The binder covered a largely helical face of a bacterial ChrB C-terminal domain-containing protein, where aliphatic side chains, a tyrosine and a tryptophan formed a hydrophobic patch bordered by charged residues.

Target sequence: MKWVTRERPKIDRIACPWLIARFIDDAPEFLYVPAKDVLAVAEAQGAVPYDIPGVELSHVGELCSFDALLAKYKLDAPPLQQLAAIVRGADTSRLDLTPQSAGLYAISLGLSKKFSDDHEMLRYGMVMYDALYAWCESR

The starting design was a 64-residue minibinder that met this surface with two helices.

Starting sequence: GESRRERLRRLNRARAEREAEELFEATRKWLAKKGTPDSREFFEEEQGLFRAMIFILFAAGYDQ

The predicted pose of the binder on its target:
Amino acid sequence: MKWVTRERPKIDRIACPWLIARFIDDAPEFLYVPAKDVLAVAEAQGAVPYDIPGVELSHVGELCSFDALLAKYKLDAPPLQQLAAIVRGADTSRLDLTPQSAGLYAISLGLSKKFSDDHEMLRYGMVMYDALYAWCESR
Amino acid sequence: GESRRERLRRLNRARAEREAEELFEATRKWLAKKGTPDSREFFEEEQGLFRAMIFILFAAGYDQ
């Protein structure tokens, strides 16, 4: 299935592809396009839009797009809930929400600065989230 | 020598370094069991960067 969001991904737009690839879609294809083009590309290519204003899989109140995916796909395992809190703190500028939220925010900014290719950056982000999830599972 | 404040900072850094190394090794172990060959190879090829990112994850939460 194709999934589309705005280019230059940061916290939510890295965390969400990780969640999709590991728990939701066996063969995902991730598209990054300018923000103004996301809905048109979603329609033209049959892709599911996420993390842009006005779509189902986006921020609602104090919850981030990662939270929206967990709710939609009924993913309530305890390690995912722990990871969700870390992501939520980093993505919503509540960097004291968990001990790891500030670090995740800093890493995400660093990755965006280091890599101009969104897919290359996502490759590093995928392994980083595997590491975070492994830590959450070992609790 | 070392002031009380300087000693506490050294102890906190040592703790963060220990926790980061534990997570790095746990990640390697997890990837060995559940990762793809590409993910395992990538992790080893870029282990310096992943060590740094994991350390930042704990060190940034250090004073909170």

All structures and binding changes were computed rather than measured, and each outcome reflects how a structure prediction model rated that variant's interface. Each round mutated the parent, meaning the best binder so far, and was judged against it.

## Round 1: W30D and F42W

In helix 1, W30 lay against target D130 and A134 and hydrogen-bonded to target E137, while F42 in helix 2 touched target R123 and Y124. Together, W30D and F42W were predicted to destabilize the complex and were not kept. The variant could not be placed reliably on the target. Putting aspartate beside two acidic residues may have hurt, but the two mutations were not separated.

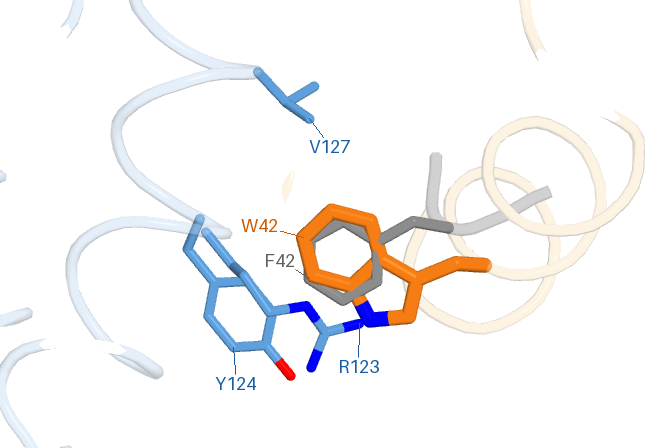
F42W beside target R123, Y124 and V127, with the old side chain gray, the new one orange and target residues blue. Only one of the repeated predictions is pictured each time, with dashes for its possible hydrogen bonds; some don't hold up in repeat predictions, and the text doesn't count them.

## Round 2: F58Q

F58Q replaced a helix 2 phenylalanine that rested on target W135. The predicted effect was negative, and F58 stayed. No dependable pose emerged, although a polar amide plausibly made a poor substitute for a ring beside tryptophan.

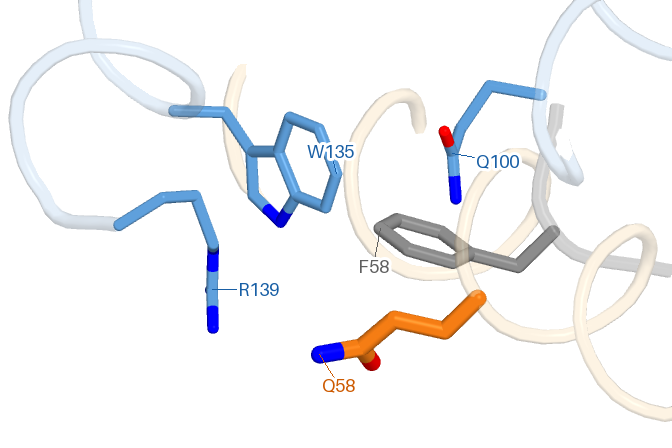
F58Q with target Q100, W135 and R139.

## Round 3: E46V and A60I

Both mutations fell in helix 2, where E46 touched and hydrogen-bonded to target Y124 and A60 met target A102. With E46V and A60I, the design was predicted to bind worse and was dropped. Its pose was too uncertain to show why. Both new residues are β-branched, which may have strained the helix.

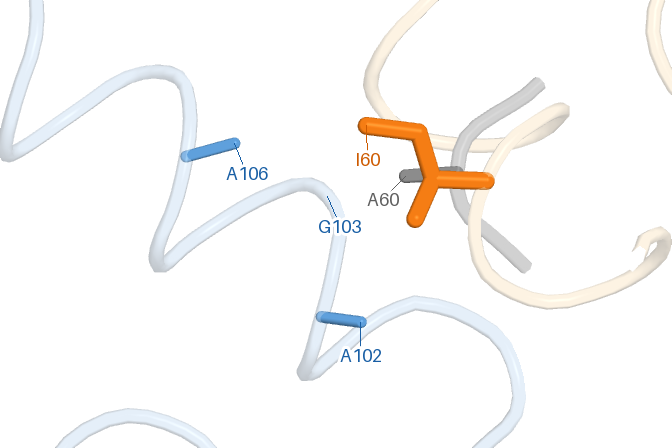
A60I with target A102, G103 and A106.

## Round 4: F42L

F42L exchanged the ring lying against target R123 and Y124 for a smaller aliphatic side chain. The predicted effect was strongly positive, and this variant became the parent. L42 kept both contacts and added target V127, suggesting that leucine fitted this spot more closely than a rigid aromatic ring.

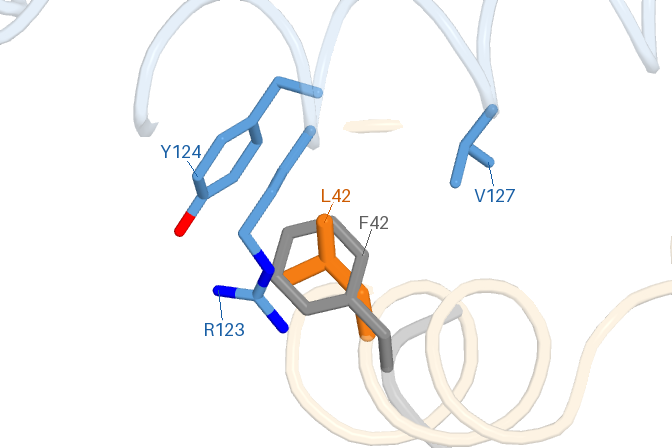
F42L with target R123, Y124 and V127.

## Round 5: A26I

A26I enlarged a helix 1 residue that had no consistent contact with the target. It was predicted to stabilize the complex greatly and was carried forward. I26 reached target A134, while binder E22 gained a salt bridge to target R139 and binder I54 met target M128. Binder I56 lost its contact with target G103. The isoleucine probably filled a gap and adjusted how both helices sat.

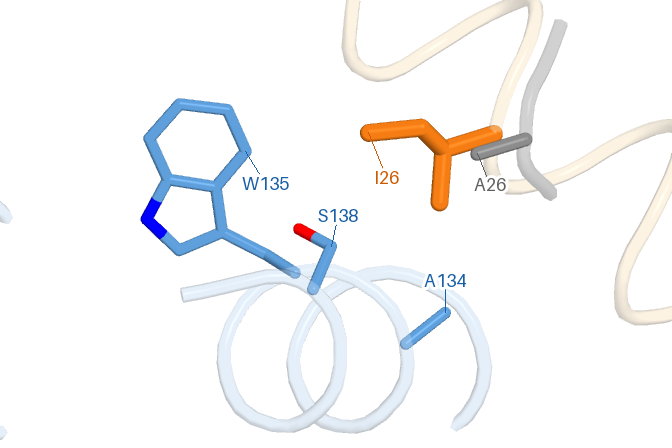
A26I with target A134, W135 and S138.

## Round 6: I54F and G61Q

In helix 2, I54F altered a residue touching target M128, and G61Q one that only grazed target P99 and A102. The double mutant was predicted to bind better and became the parent. F54 lay against target A131 and Q61 against target P99, while binder L23 and I26 gained target A131 and W135, respectively. Fuller packing or replacement of a flexible helical glycine could account for the gain, but neither mutation was tested alone.

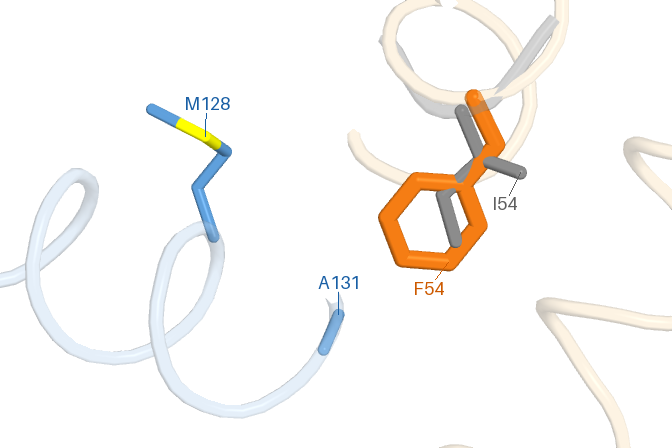
I54F with target M128 and A131.

## Round 7: E46F and F58W

E46F removed the carboxylate bonded to target Y124, and F58W enlarged a ring that by now touched target Q100 and W135. Predicted binding was essentially unchanged, so the parent stood. F46 still leaned on target Y124, without the hydrogen bond, and the larger W58 found no new partners.

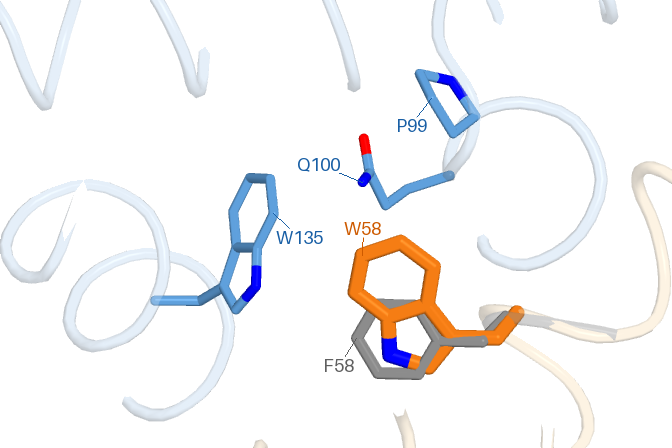
F58W with target P99, Q100 and W135.

## Round 8: E46R

E46R reversed the charge of the glutamate that hydrogen-bonded to target Y124. The predicted effect was neutral, and the mutation was not adopted. R46 both touched and hydrogen-bonded to the same tyrosine, so the sign of the charge seemed to matter little.

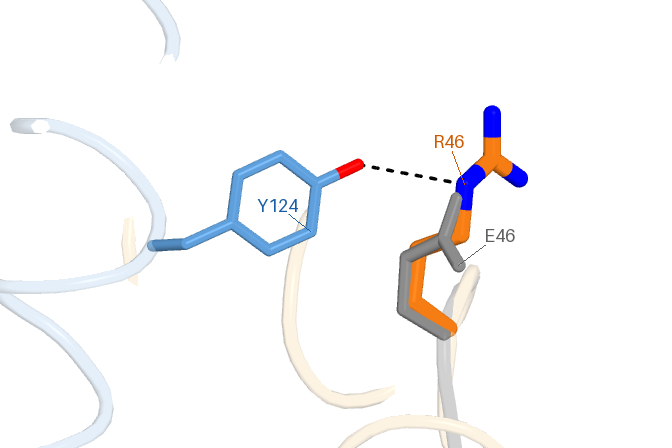
E46R with target Y124.

## Round 9: E46F

E46F, this time alone, swapped the polar partner of target Y124 for an aromatic ring. The variant was predicted to bind about as well as the parent, which was retained. F46 preserved the packing but not the hydrogen bond, implying that the bond was dispensable or that ring contact made up for it.

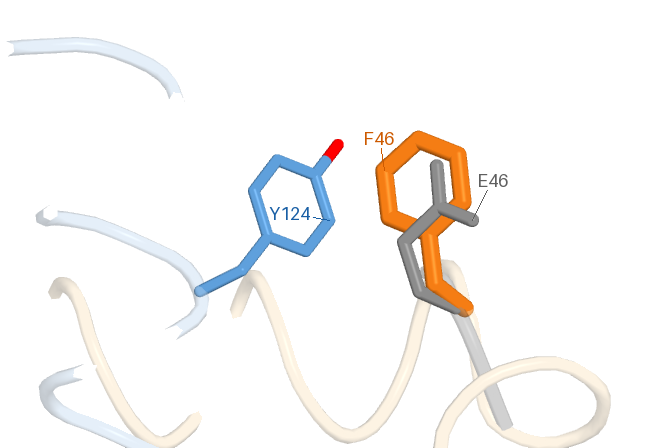
E46F with target Y124.

## Round 10: L23M

L23M put a longer, more flexible side chain at a helix 1 position touching target A131 and W135. Predicted stability hardly moved, and L23 stayed. M23 added target L132 and binder I26 reached target S138, but binder E22 lost both its contact with target W135 and its salt bridge to target R139. These changes may have cancelled out.

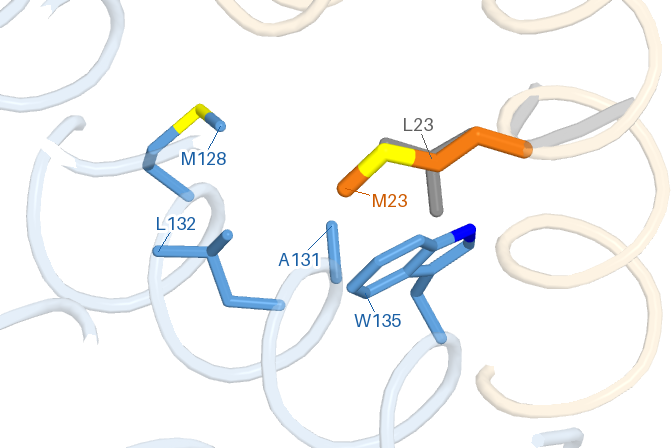
L23M with target M128, A131, L132 and W135.

## Round 11: E46Q

E46Q converted the acid bonded to target Y124 into an amide of similar size. It had no appreciable predicted effect and was set aside. Q46 stayed against the tyrosine without a hydrogen bond, again suggesting that packing was sufficient.

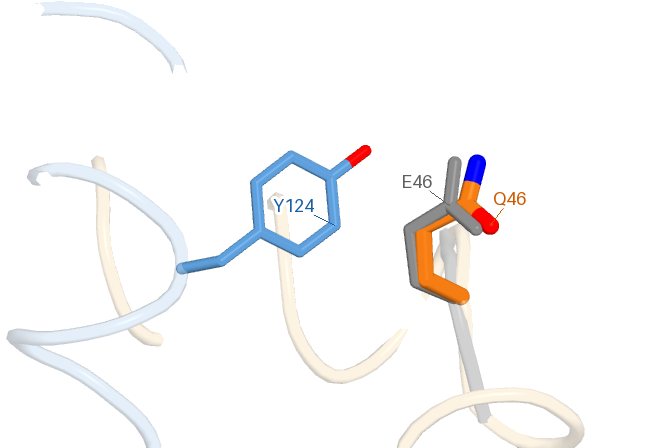
E46Q with target Y124.

## Round 12: L42W

L42W introduced the largest aromatic side chain where leucine met target R123, Y124 and V127. The mutation was predicted to destabilize the complex severely, and L42 was kept. W42 touched the same three residues, and binder L49 gained target K114 and F115. In helix 1, however, E22 and I26 lost target W135, and W30 lost target Y133. The bulky indole probably shifted the binder and loosened that helix's hold.

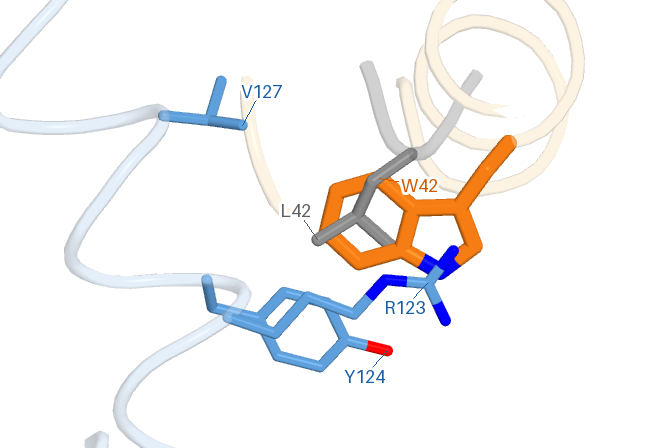
L42W with target R123, Y124 and V127.

## Round 13: A60L

Near the end of helix 2, A60L extended a side chain that touched target A102. The complex was predicted to be about as stable as before, and the parent remained. L60 also reached target G103, but extra contact at this edge of the site apparently added little.

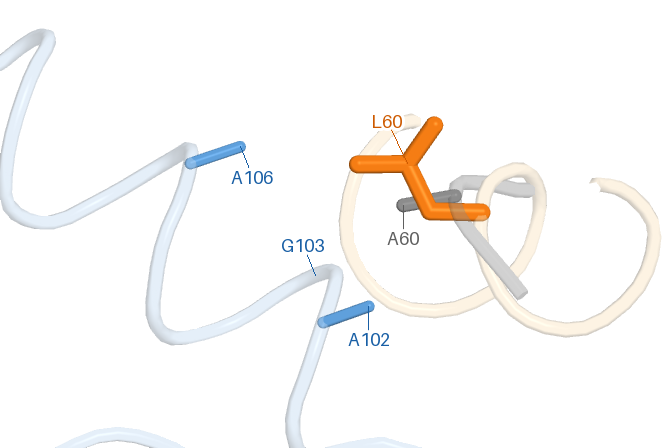
A60L with target A102, G103 and A106.

## Round 14: K34Y and G48A

K34Y replaced the helix 1 lysine paired with target E137, and G48A changed a helix 2 glycine with no regular target partner. Their combined predicted effect was negligible, and neither was carried forward. Neither new residue engaged the target consistently. The lost salt bridge may have been worth little, or alanine's preference for helices may have offset it.

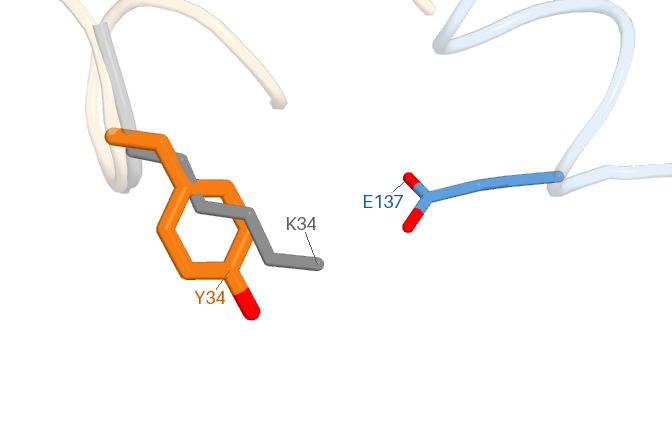
K34Y with target E137.

## Round 15: I56Y

I56Y placed a tyrosine where helix 2 had rested an isoleucine on target I107. Predicted binding stayed level, and I56 was retained. Y56 only brushed target G103 and I107, which suggested that close packing at this position was not essential.

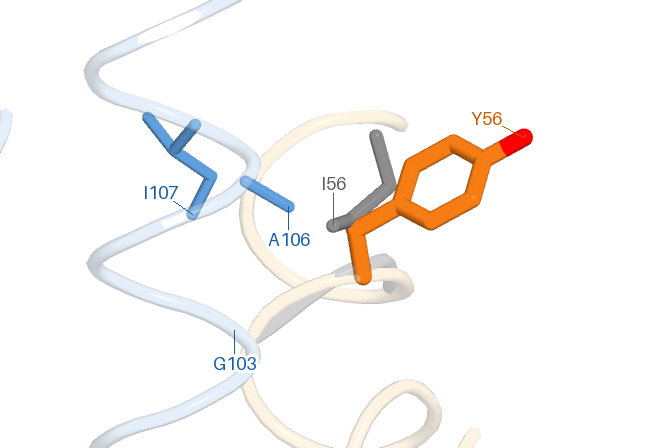
I56Y with target G103, A106 and I107.

## Round 16: L23E and L57K

L23E and L57K put charges in place of two leucines, the first touching target A131 and W135 and the second, in helix 2, nestled among target Q100, L104, I107 and L132. The variant was predicted to bind worse and was discarded. E23 kept only target W135, and K57 met only target G103 and I107. Binder I56 and F58 lost target I107 and Q100, respectively, although binder I26 gained target S138. Charged groups were probably costly on this nonpolar surface, but each mutation's share was unresolved.

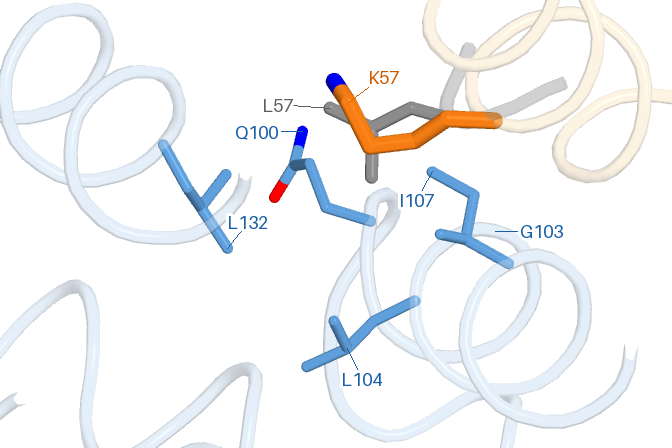
L57K with target Q100, G103, L104, I107 and L132.

## Round 17: L23F

L23F substituted a ring for the leucine beside target A131 and W135. It was predicted to neither stabilize nor destabilize the complex appreciably, leaving the parent in place. F23 added target M128 and L132, and binder I26 gained target S138. As with methionine, binder E22 lost target W135 and R139, possibly offsetting the broader packing.

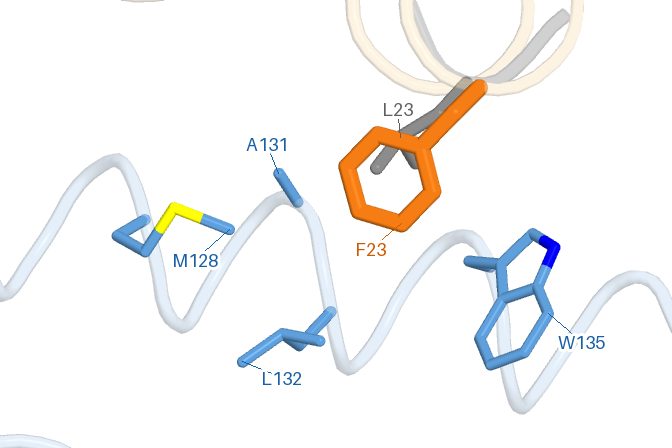
L23F with target M128, A131, L132 and W135.

## Round 18: Q61H

Q61H changed the helix 2 glutamine lying against target P99. The prediction showed little difference in binding, so Q61 stayed. H61 held the same contact, and the proline seemed to accept either polar side chain.

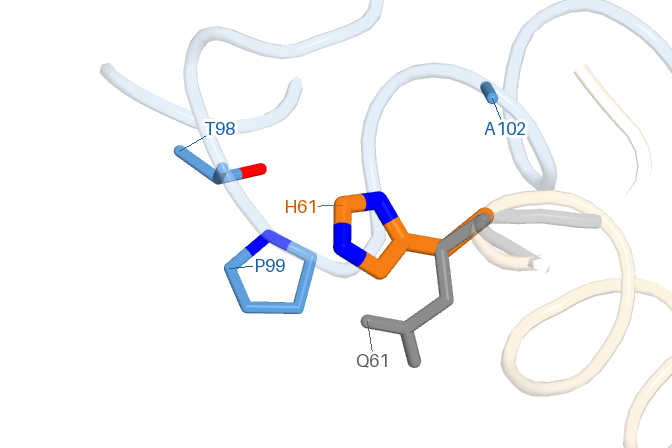
Q61H with target T98, P99 and A102.

## Round 19: E46M and F50I

E46M replaced the glutamate bonded to target Y124, while F50I, one turn along helix 2, removed a ring spanning target Y124 and V127. The predicted effect was negative, and the pair was rejected. M46 still touched target Y124, but I50 made only glancing contact with target V127. Binder F43 lost that valine, while binder L49 gained target K114 and F115. Given the neutral single mutations at position 46, F50I was the likelier cause, though it was not isolated.

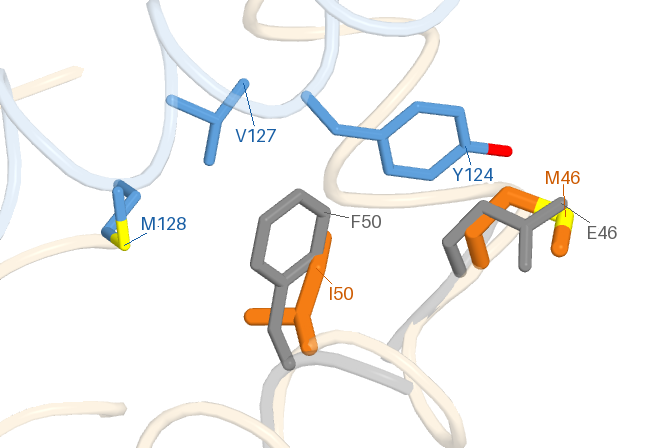
F50I and E46M with target Y124, V127 and M128.

## Final design and target preferences

The best design was the round 6 variant, which carried A26I, F42L, I54F and G61Q. It had a confidently modelled interface and was predicted to bind far better than the start.

Final sequence: GESRRERLRRLNRARAEREAEELFEITRKWLAKKGTPDSRELFEEEQGLFRAMFFILFAAQYDQ

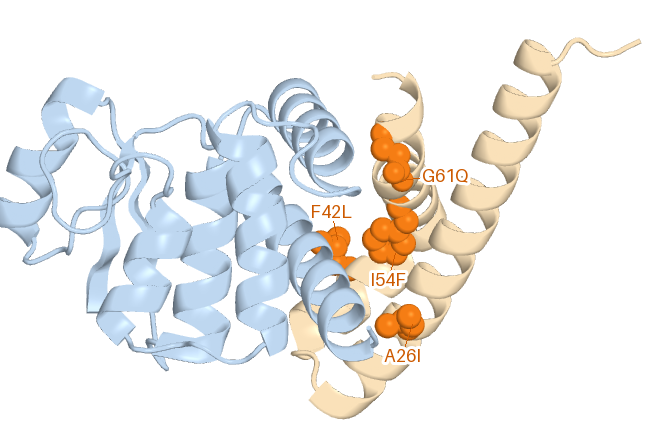
The final complex, with the target pale blue, the binder pale orange and side chains that differ from the start as orange spheres.

The predictions favored a closely fitted hydrophobic face spanning both binder helices. The clearest preferences were leucine at position 42, against target R123, Y124 and V127, and isoleucine at 26, against target A134 and W135. Binder F54 and Q61 were favored as a pair. Position 58 suited an aromatic ring beside target W135, and position 23 accepted leucine, methionine or phenylalanine. Keeping binder W30, F50 and L57 also appeared favorable, although that evidence came only from double mutants. Positions 46, 56, 60 and 61 tolerated the single mutations tried on the final parent, without gain.

The predictions argued against aromatic bulk at binder position 42 and glutamine at 58. Less directly, they disfavored charges at 23, 30 and 57, a smaller side chain at 50, and β-branched residues together at 46 and 60.